The target is the HTH hxlR-type domain-containing protein.

Target sequence: METDKCFLEETGMCPVEETANLIGKKWVILILRELLAGTRRFNELLRSLKEISPGVLSNRLNEMKKCGIIQRKVYAKVPLRVEYSLTEKGLDLKDTVVSMVEWWMKWK

Starting binder sequence: MSEAERVRREAEEMIRLGREAEDEDVIAAFIEVLEYGIERASSPEVRALYADALREVRRAERRFQ

Predicted structure:
């Protein structure tokens, strides 16, 4: 029970855990993958992810925006049209996504 | 679950989230989804579900004036 002693865990500064809290929810990594391929409108993301509901997608995008890994840009105002893209912080996750792909391809 | 049941549940969620939205862009995204759904509806029942939801989400949009 109290046999594990890890100063990193006791200080609450485990980088893997902090990253998991940021991108570990279902769909977040897949949204990252889509946005790495380019800027997307909401409905384009909804169609490409296929099984995600509009409510879940909306919540995930809002969470990702609050964490600073995506941004929302207005490109028309009548009607209001918005696009999503990666911030500089979000683009830095490219190698993480690539590593996941490489691992799967090696071990599948 | 049938397509109509799935659409009804998603439409109800979009209406609720639109009413709660702090940002107009959430509403704009849902309007785009609902307009697409009306255009591509497989049946009059599904089309009506999307159309009813679109009306409700546009009502929520008016709060941002």
């Amino acid at each position: 029970m109290e046999t594990d002693k890890c100063f990193l865990e006791e200080t609450g500064m485990c980088p893997v855990e902090e990253t998991a809290n940021l991108i570990g929810k279902k769909w977040v990594i897949l949204i990252l993958r889509e946005l790495l391929a380019g800027t997307r409108r909401f409905n384009e993301l909804l169609r490409s992810l296929k099984e995600i509901s509009p409510g879940v997608l909306s919540n995930r995008l809002n969470e990702m925006k609050k964490c600073g890994i995506i941004q929302r840009k207005v490109y028309a105002k009548v009607p209001l049209r918005v696009e999503y893209s990666l911030t500089e912080k979000g683009l830095d996750l490219k190698d993480t996504v690539v590593s996941m792909v490489e691992w799967w391809m090696k071990w599948k | 679950m049938s397509e109509a049941e799935r659409v009804r549940r998603e439409a109800e969620e979009m209406i609720r989230l639109g009413r709660e939205a702090e940002d107009e862009d959430v509403i704009a995204a849902f309007i785009e989804v609902l307009e697409y759904g009306i255009e591509r509806a497989s049946s009059p029942e599904v089309r009506a579900l999307y159309a009813d939801a679109l009306r409700e989400v546009r009502r929520a949009e008016r709060r941002f004036q």

All structures and binding outcomes here are computational predictions; none comes from an experiment.

## Mutant 1

What happens when binder Glu13, in helix 1, is mutated to Gln?

Prediction: Binding is greatly reduced, and the starting binder remains the working design. Glu13 rests against target Gly55, whereas the mutant cannot be placed reliably on the target. Gln is nearly the same size as Glu, which suggests that the negative charge matters.

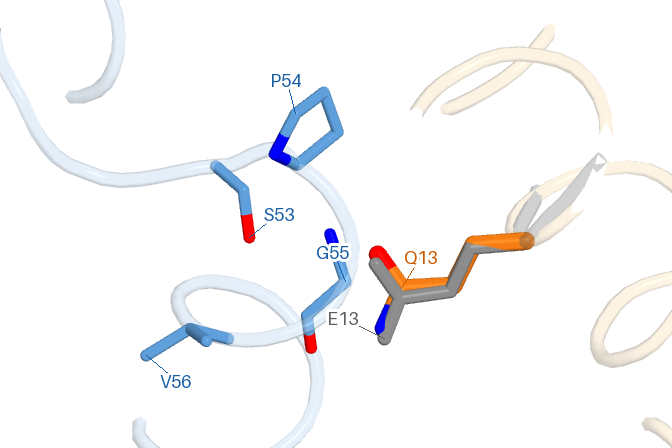
Glu13 (gray) to Gln (orange), overlaid on the earlier pose, with target Ser53, Pro54, Gly55 and Val56 in blue. Each close-up shows one of several predicted models, with close polar atoms joined by dashes; the text goes by what most predictions agree on, which may be fewer bonds.

## Mutant 2

How does the binder respond to Glu32 to Arg in helix 2?

Prediction: The mutant is expected to bind more weakly and is dropped. Glu32 forms a salt bridge with target Arg41 and lies against Asn43. No dependable binding arrangement emerges with Arg, probably because an attraction to Arg41 becomes a repulsion.

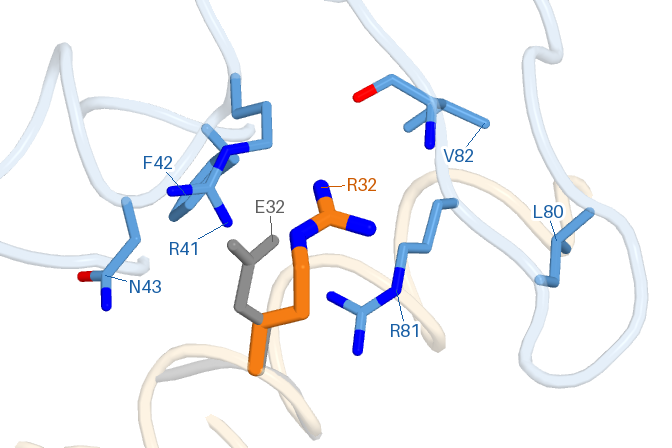
Glu32 to Arg, overlaid on the earlier pose, near target Arg41, Asn43 and Leu80.

## Mutant 3

What does Val26 to Met do in the binder's second helix?

Prediction: This mutation is predicted to be very harmful, so Val stays. Val26 only grazes target Ser58, and the mutant's placement is uncertain. So faint a contact does not explain so large a loss.

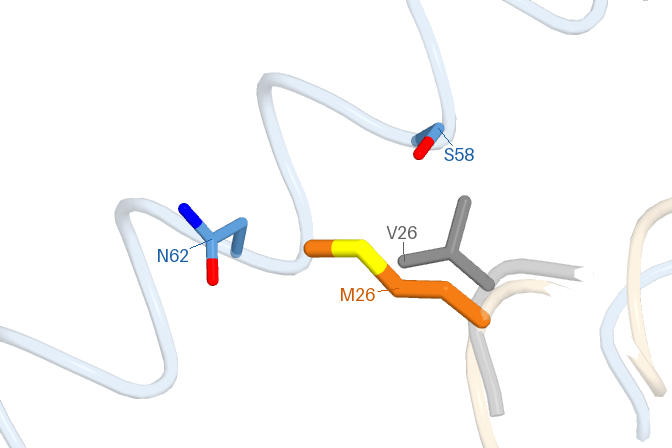
Val26 to Met, overlaid on the earlier pose, with target Ser58 and Asn62.

## Mutant 4

What follows from mutating binder Ala29 to Glu, also in helix 2?

Prediction: Predicted binding is improved, and this mutant becomes the working design. Ala29 touches target Phe42. Glu keeps that contact and reaches target Tyr84, both resting against it and forming a hydrogen bond. The longer side chain seems to bring an acceptor within range of a partner that Ala cannot use.

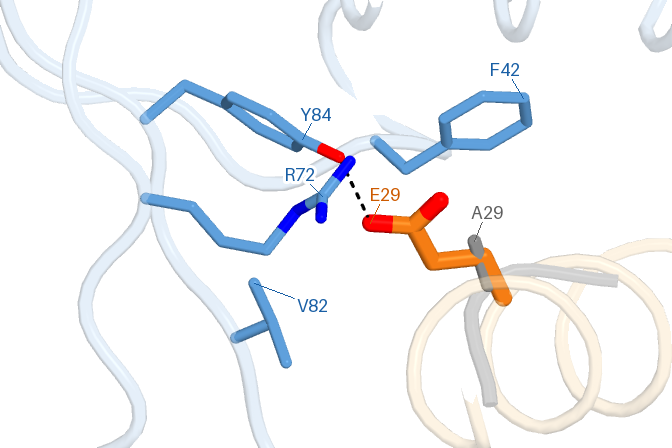
Ala29 to Glu among target Phe42, Arg72, Val82 and Tyr84.

## Mutant 5

How does Glu13 to Asn, in helix 1, affect the working design?

Prediction: Much weaker binding is expected, and Glu is retained. In the working design, Glu13 hydrogen-bonds to target Ser53 and sits against Gly55. Asn loses the hydrogen bond and scarcely meets Gly55, suggesting that a shorter, neutral side chain cannot stand in for the carboxylate.

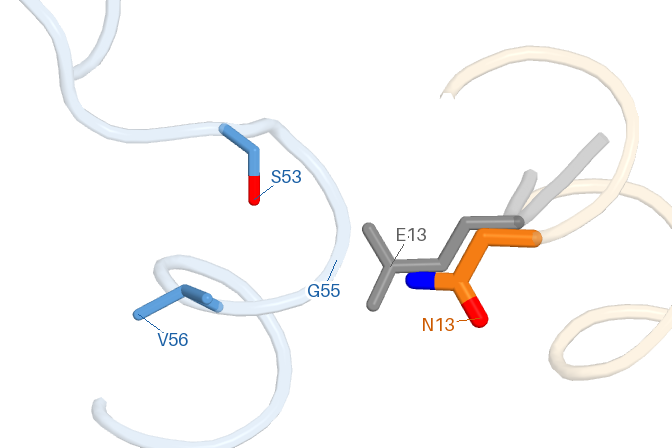
Glu13 to Asn beside target Ser53, Gly55 and Val56.

## Mutant 6

What is the effect of Val33 to Tyr in the binder's helix 2?

Prediction: The mutation is predicted to be harmful and is not kept. Val33 nestles against target Phe42 and Leu46; Tyr retains Leu46 but trades Phe42 for Pro54. Elsewhere, binder Glu10 loses touch with target Ser53, while binder Glu29 gains a hydrogen bond to target Ser58 and a salt bridge with Arg72. These gains apparently fail to offset the poorer fit of a bulky ring.

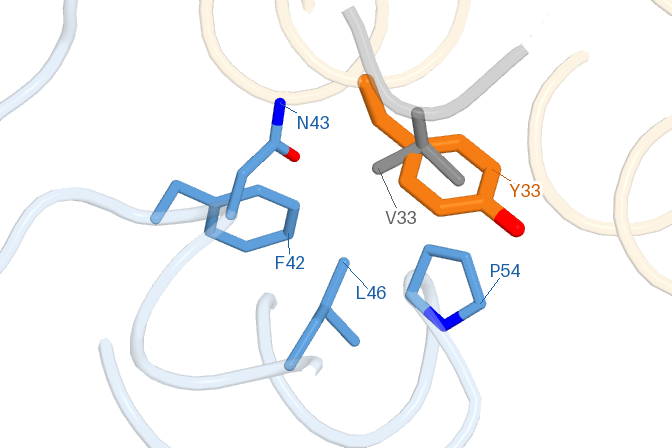
Val33 to Tyr with target Phe42, Asn43, Leu46 and Pro54.

## Mutant 7

Does mutating binder Phe30 to Trp, in helix 2, alter binding?

Prediction: Modelled binding falls sharply, so Phe stays. Phe30 lies against target Pro54 and Ser58, but the Trp mutant has no trustworthy position on the target. Both side chains are aromatic, so the larger double ring may simply not fit.

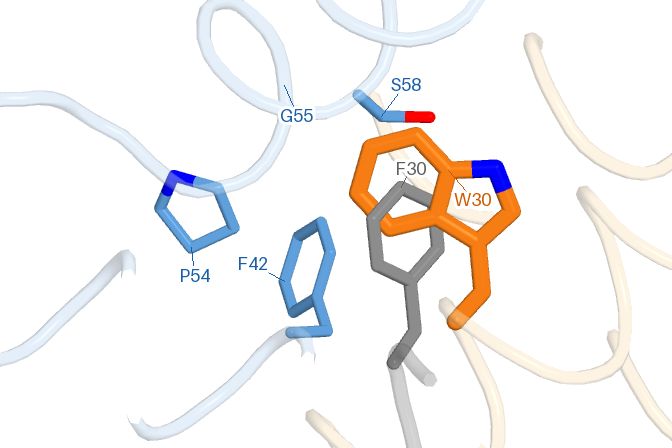
Phe30 to Trp near target Phe42, Pro54, Gly55 and Ser58.

## Mutant 8

How does the binder fare with Val33 to Gln?

Prediction: It is predicted to bind far more weakly, and the working design stands. Val33 meets the hydrophobic target residues Phe42 and Leu46, while Gln yields no reliable complex. A polar amide is probably a poor match for that surface. Together with the Tyr mutant, this points to a need for something compact and nonpolar.

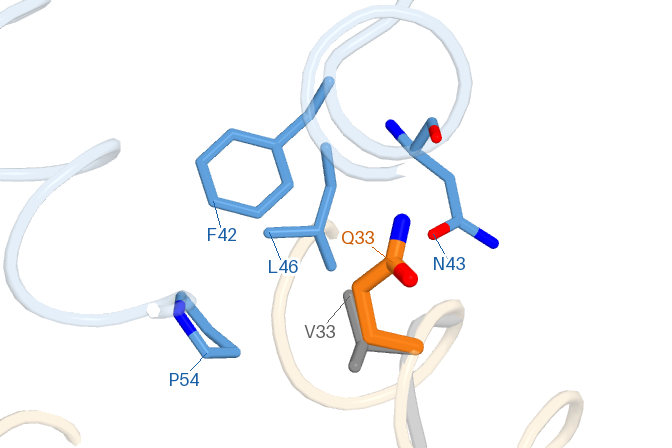
Val33 to Gln, overlaid on the earlier pose, with target Phe42, Asn43, Leu46 and Pro54.

## Mutant 9

What comes of Glu10 to Asn in the binder's first helix?

Prediction: The mutation is predicted to be helpful and joins Glu29 in the working design. Glu10 touches target Ser53 and Pro54, and Asn keeps only Pro54, so the benefit may arise elsewhere. Binder Glu13 gains a hydrogen bond to the target's Gly55 backbone, and binder Glu29 a salt bridge with target Arg72. Binder Asp25 shifts its packing from target Arg72 to Val74. In exchange, binder Leu17 leaves target Gly55, and binder Asp23 loses its salt bridge with Arg72.

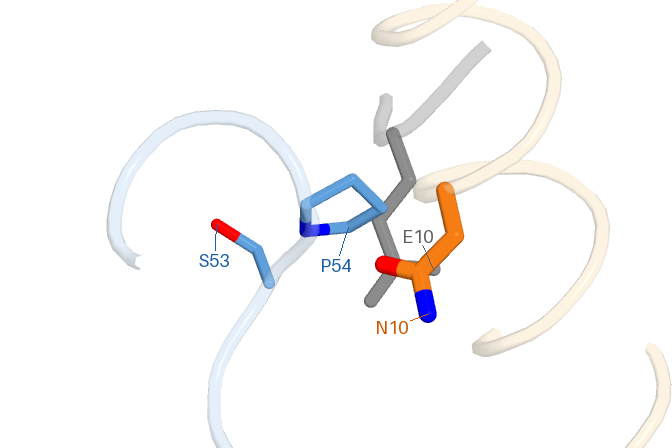
Glu10 to Asn beside target Ser53 and Pro54.

## Mutant 10

What happens with binder Glu13 to Ala?

Prediction: Predicted binding is greatly reduced, and the mutant is discarded. Glu13 now hydrogen-bonds to both target Ser53 and the Gly55 backbone, whereas Ala makes no lasting contact. A methyl group can form neither bond. With Gln and Asn also faring badly, this position appears to need both the reach and the charge of Glu.

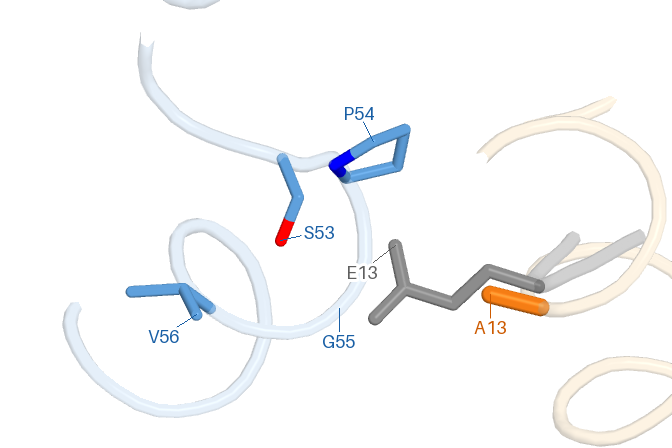
Glu13 to Ala with target Ser53, Pro54, Gly55 and Val56.

## Mutant 11

How does Asp25 to Ala, early in the binder's helix 2, affect binding?

Prediction: The mutant is predicted to bind more tightly, so Ala25 is carried forward with Asn10 and Glu29. Asp25 forms a salt bridge with target Arg72 and touches Val74. Ala keeps only the Val74 contact, but Asp23, in the binder's loop, regains its salt bridge with Arg72. With binder Asp23 and Glu29 available to that arginine, another acid nearby may only crowd like charges together.

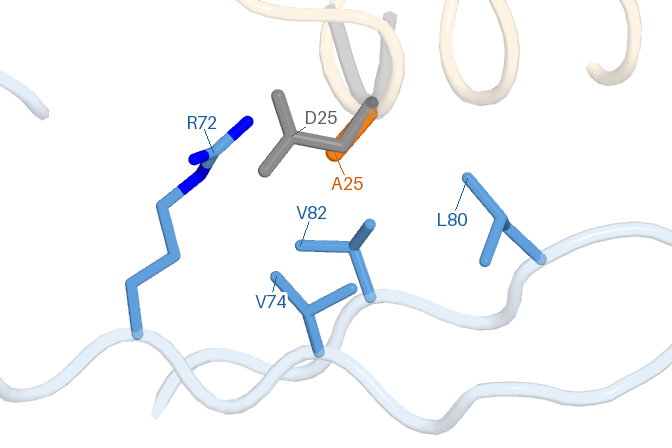
Asp25 to Ala among target Arg72, Val74, Leu80 and Val82.

## Mutant 12

What does shortening binder Glu32 to Asp do?

Prediction: Computed binding is essentially unchanged, and the working design keeps Glu. Glu32 lies against target Arg41 and Asn43 and forms a salt bridge with Arg41. Asp gives up the packing but preserves the bridge, suggesting that charge matters more than length here.

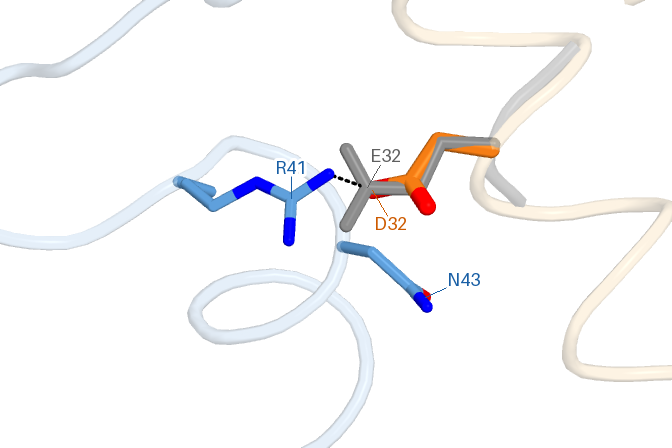
Glu32 to Asp beside target Arg41 and Asn43.

## Mutant 13

What does Glu32 to Arg do in the current working design?

Prediction: Binding is again predicted to be reduced, and Glu stays. Arg exchanges the contacts with target Arg41 and Asn43 for a hydrogen bond to the target's Leu80 backbone. Binder Glu13 loses its bond to target Gly55, and binder Glu29 its bridge to target Arg72. Binder Ala25 moves from target Val74 to Val82, while binder Leu17 and Phe30 pick up target Gly55 and Pro54, respectively. The new contacts seem a poor return for the lost charge pairs.

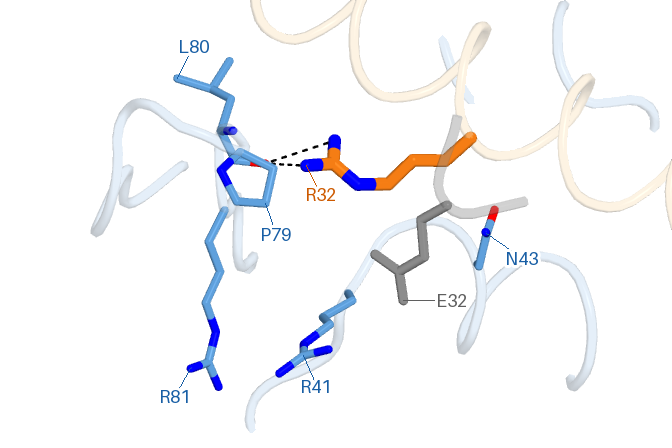
Glu32 to Arg with target Arg41, Asn43, Pro79, Leu80 and Arg81.

## Mutant 14

How does the binder respond to Arg9 to Tyr in helix 1?

Prediction: The mutation is predicted to be harmless, but brings no clear gain and is not adopted. Arg9 merely brushes target Glu51, Ile52 and Ser53, and Tyr brushes only Ser53. Binder Glu13 adds packing against target Gly55. Position 9 probably lies too near the rim of the interface to matter much.

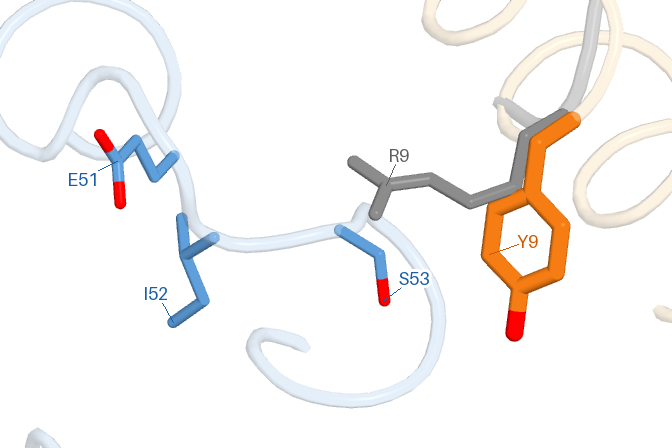
Arg9 to Tyr near target Glu51, Ile52 and Ser53.

## Mutant 15

What is the effect of binder Val26 to Tyr in helix 2?

Prediction: Expected binding stays about the same, so Val remains. Val26 now hardly reaches target Arg72, whereas Tyr rests against it and hydrogen-bonds to target Asn62. Binder Leu17 also gains contact with target Pro54 and Ser58. The contacts explain neither the lack of benefit nor why Tyr is tolerated when Met, in the starting binder, is not.

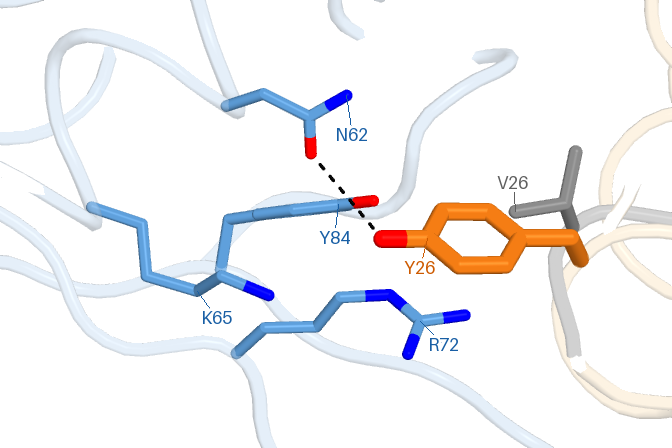
Val26 to Tyr among target Asn62, Lys65, Arg72 and Tyr84.

## Mutant 16

What follows from mutating binder Asn10 to Glu with Ala25 in place?

Prediction: This reversal is predicted to be harmful, and Asn is kept. Either residue touches target Pro54. With Glu, however, binder Glu29 loses its salt bridge with target Arg72, and binder Ala25 and Glu32 lose packing against target Val74 and Arg41, respectively. Binder Phe30 gains contact with target Ser58. As in mutant 9, position 10 seems to act through how the rest of the binder settles.

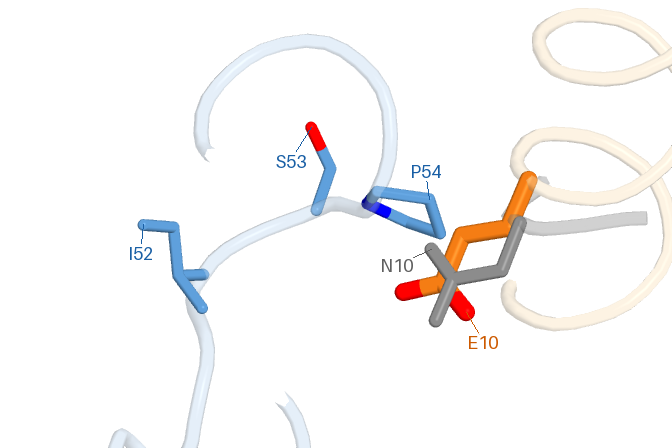
Asn10 to Glu beside target Ile52, Ser53 and Pro54.

## The final design

The best design overall is mutant 11, which combines Glu10 to Asn, Asp25 to Ala and Ala29 to Glu. It is predicted to bind much more tightly than the starting binder, and its interface is modelled with confidence.

Final binder sequence: MSEAERVRRNAEEMIRLGREAEDEAVIAEFIEVLEYGIERASSPEVRALYADALREVRRAERRFQ

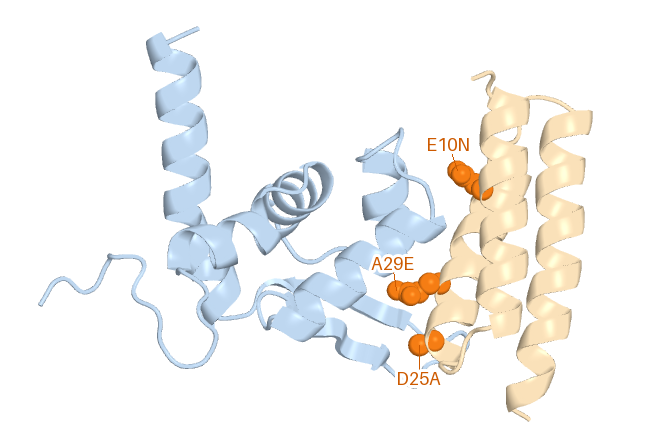
The whole final complex, with the target pale blue, the binder pale orange and the side chains that differ from the start as orange spheres.

## What this target wants

The predictions favor well-placed acids on the binder. Glu13 hydrogen-bonds to target Ser53 and Gly55, and every replacement tried is very costly. Glu29 engages target Tyr84 and shares Arg72 with binder Asp23. At position 32, either Glu or Asp pairs with target Arg41.

They also favor nonpolar side chains of fitting size: binder Val33 against target Phe42 and Leu46, Phe30 against Phe42, and Ala25 against Val74. Beside target Pro54, binder position 10 does better with Asn than Glu. Binder Met14 on target Pro54, Glu24 and Ala28 on Leu80, and Tyr36 on Arg47 complete the modelled interface, though no mutant tests them.

The binder features to avoid, by these predictions, are a neutral residue at 13, a positive charge at 32, a bulky or polar residue at 33, Trp at 30, an extra acid at 25 and, at least in the starting binder, Met at 26.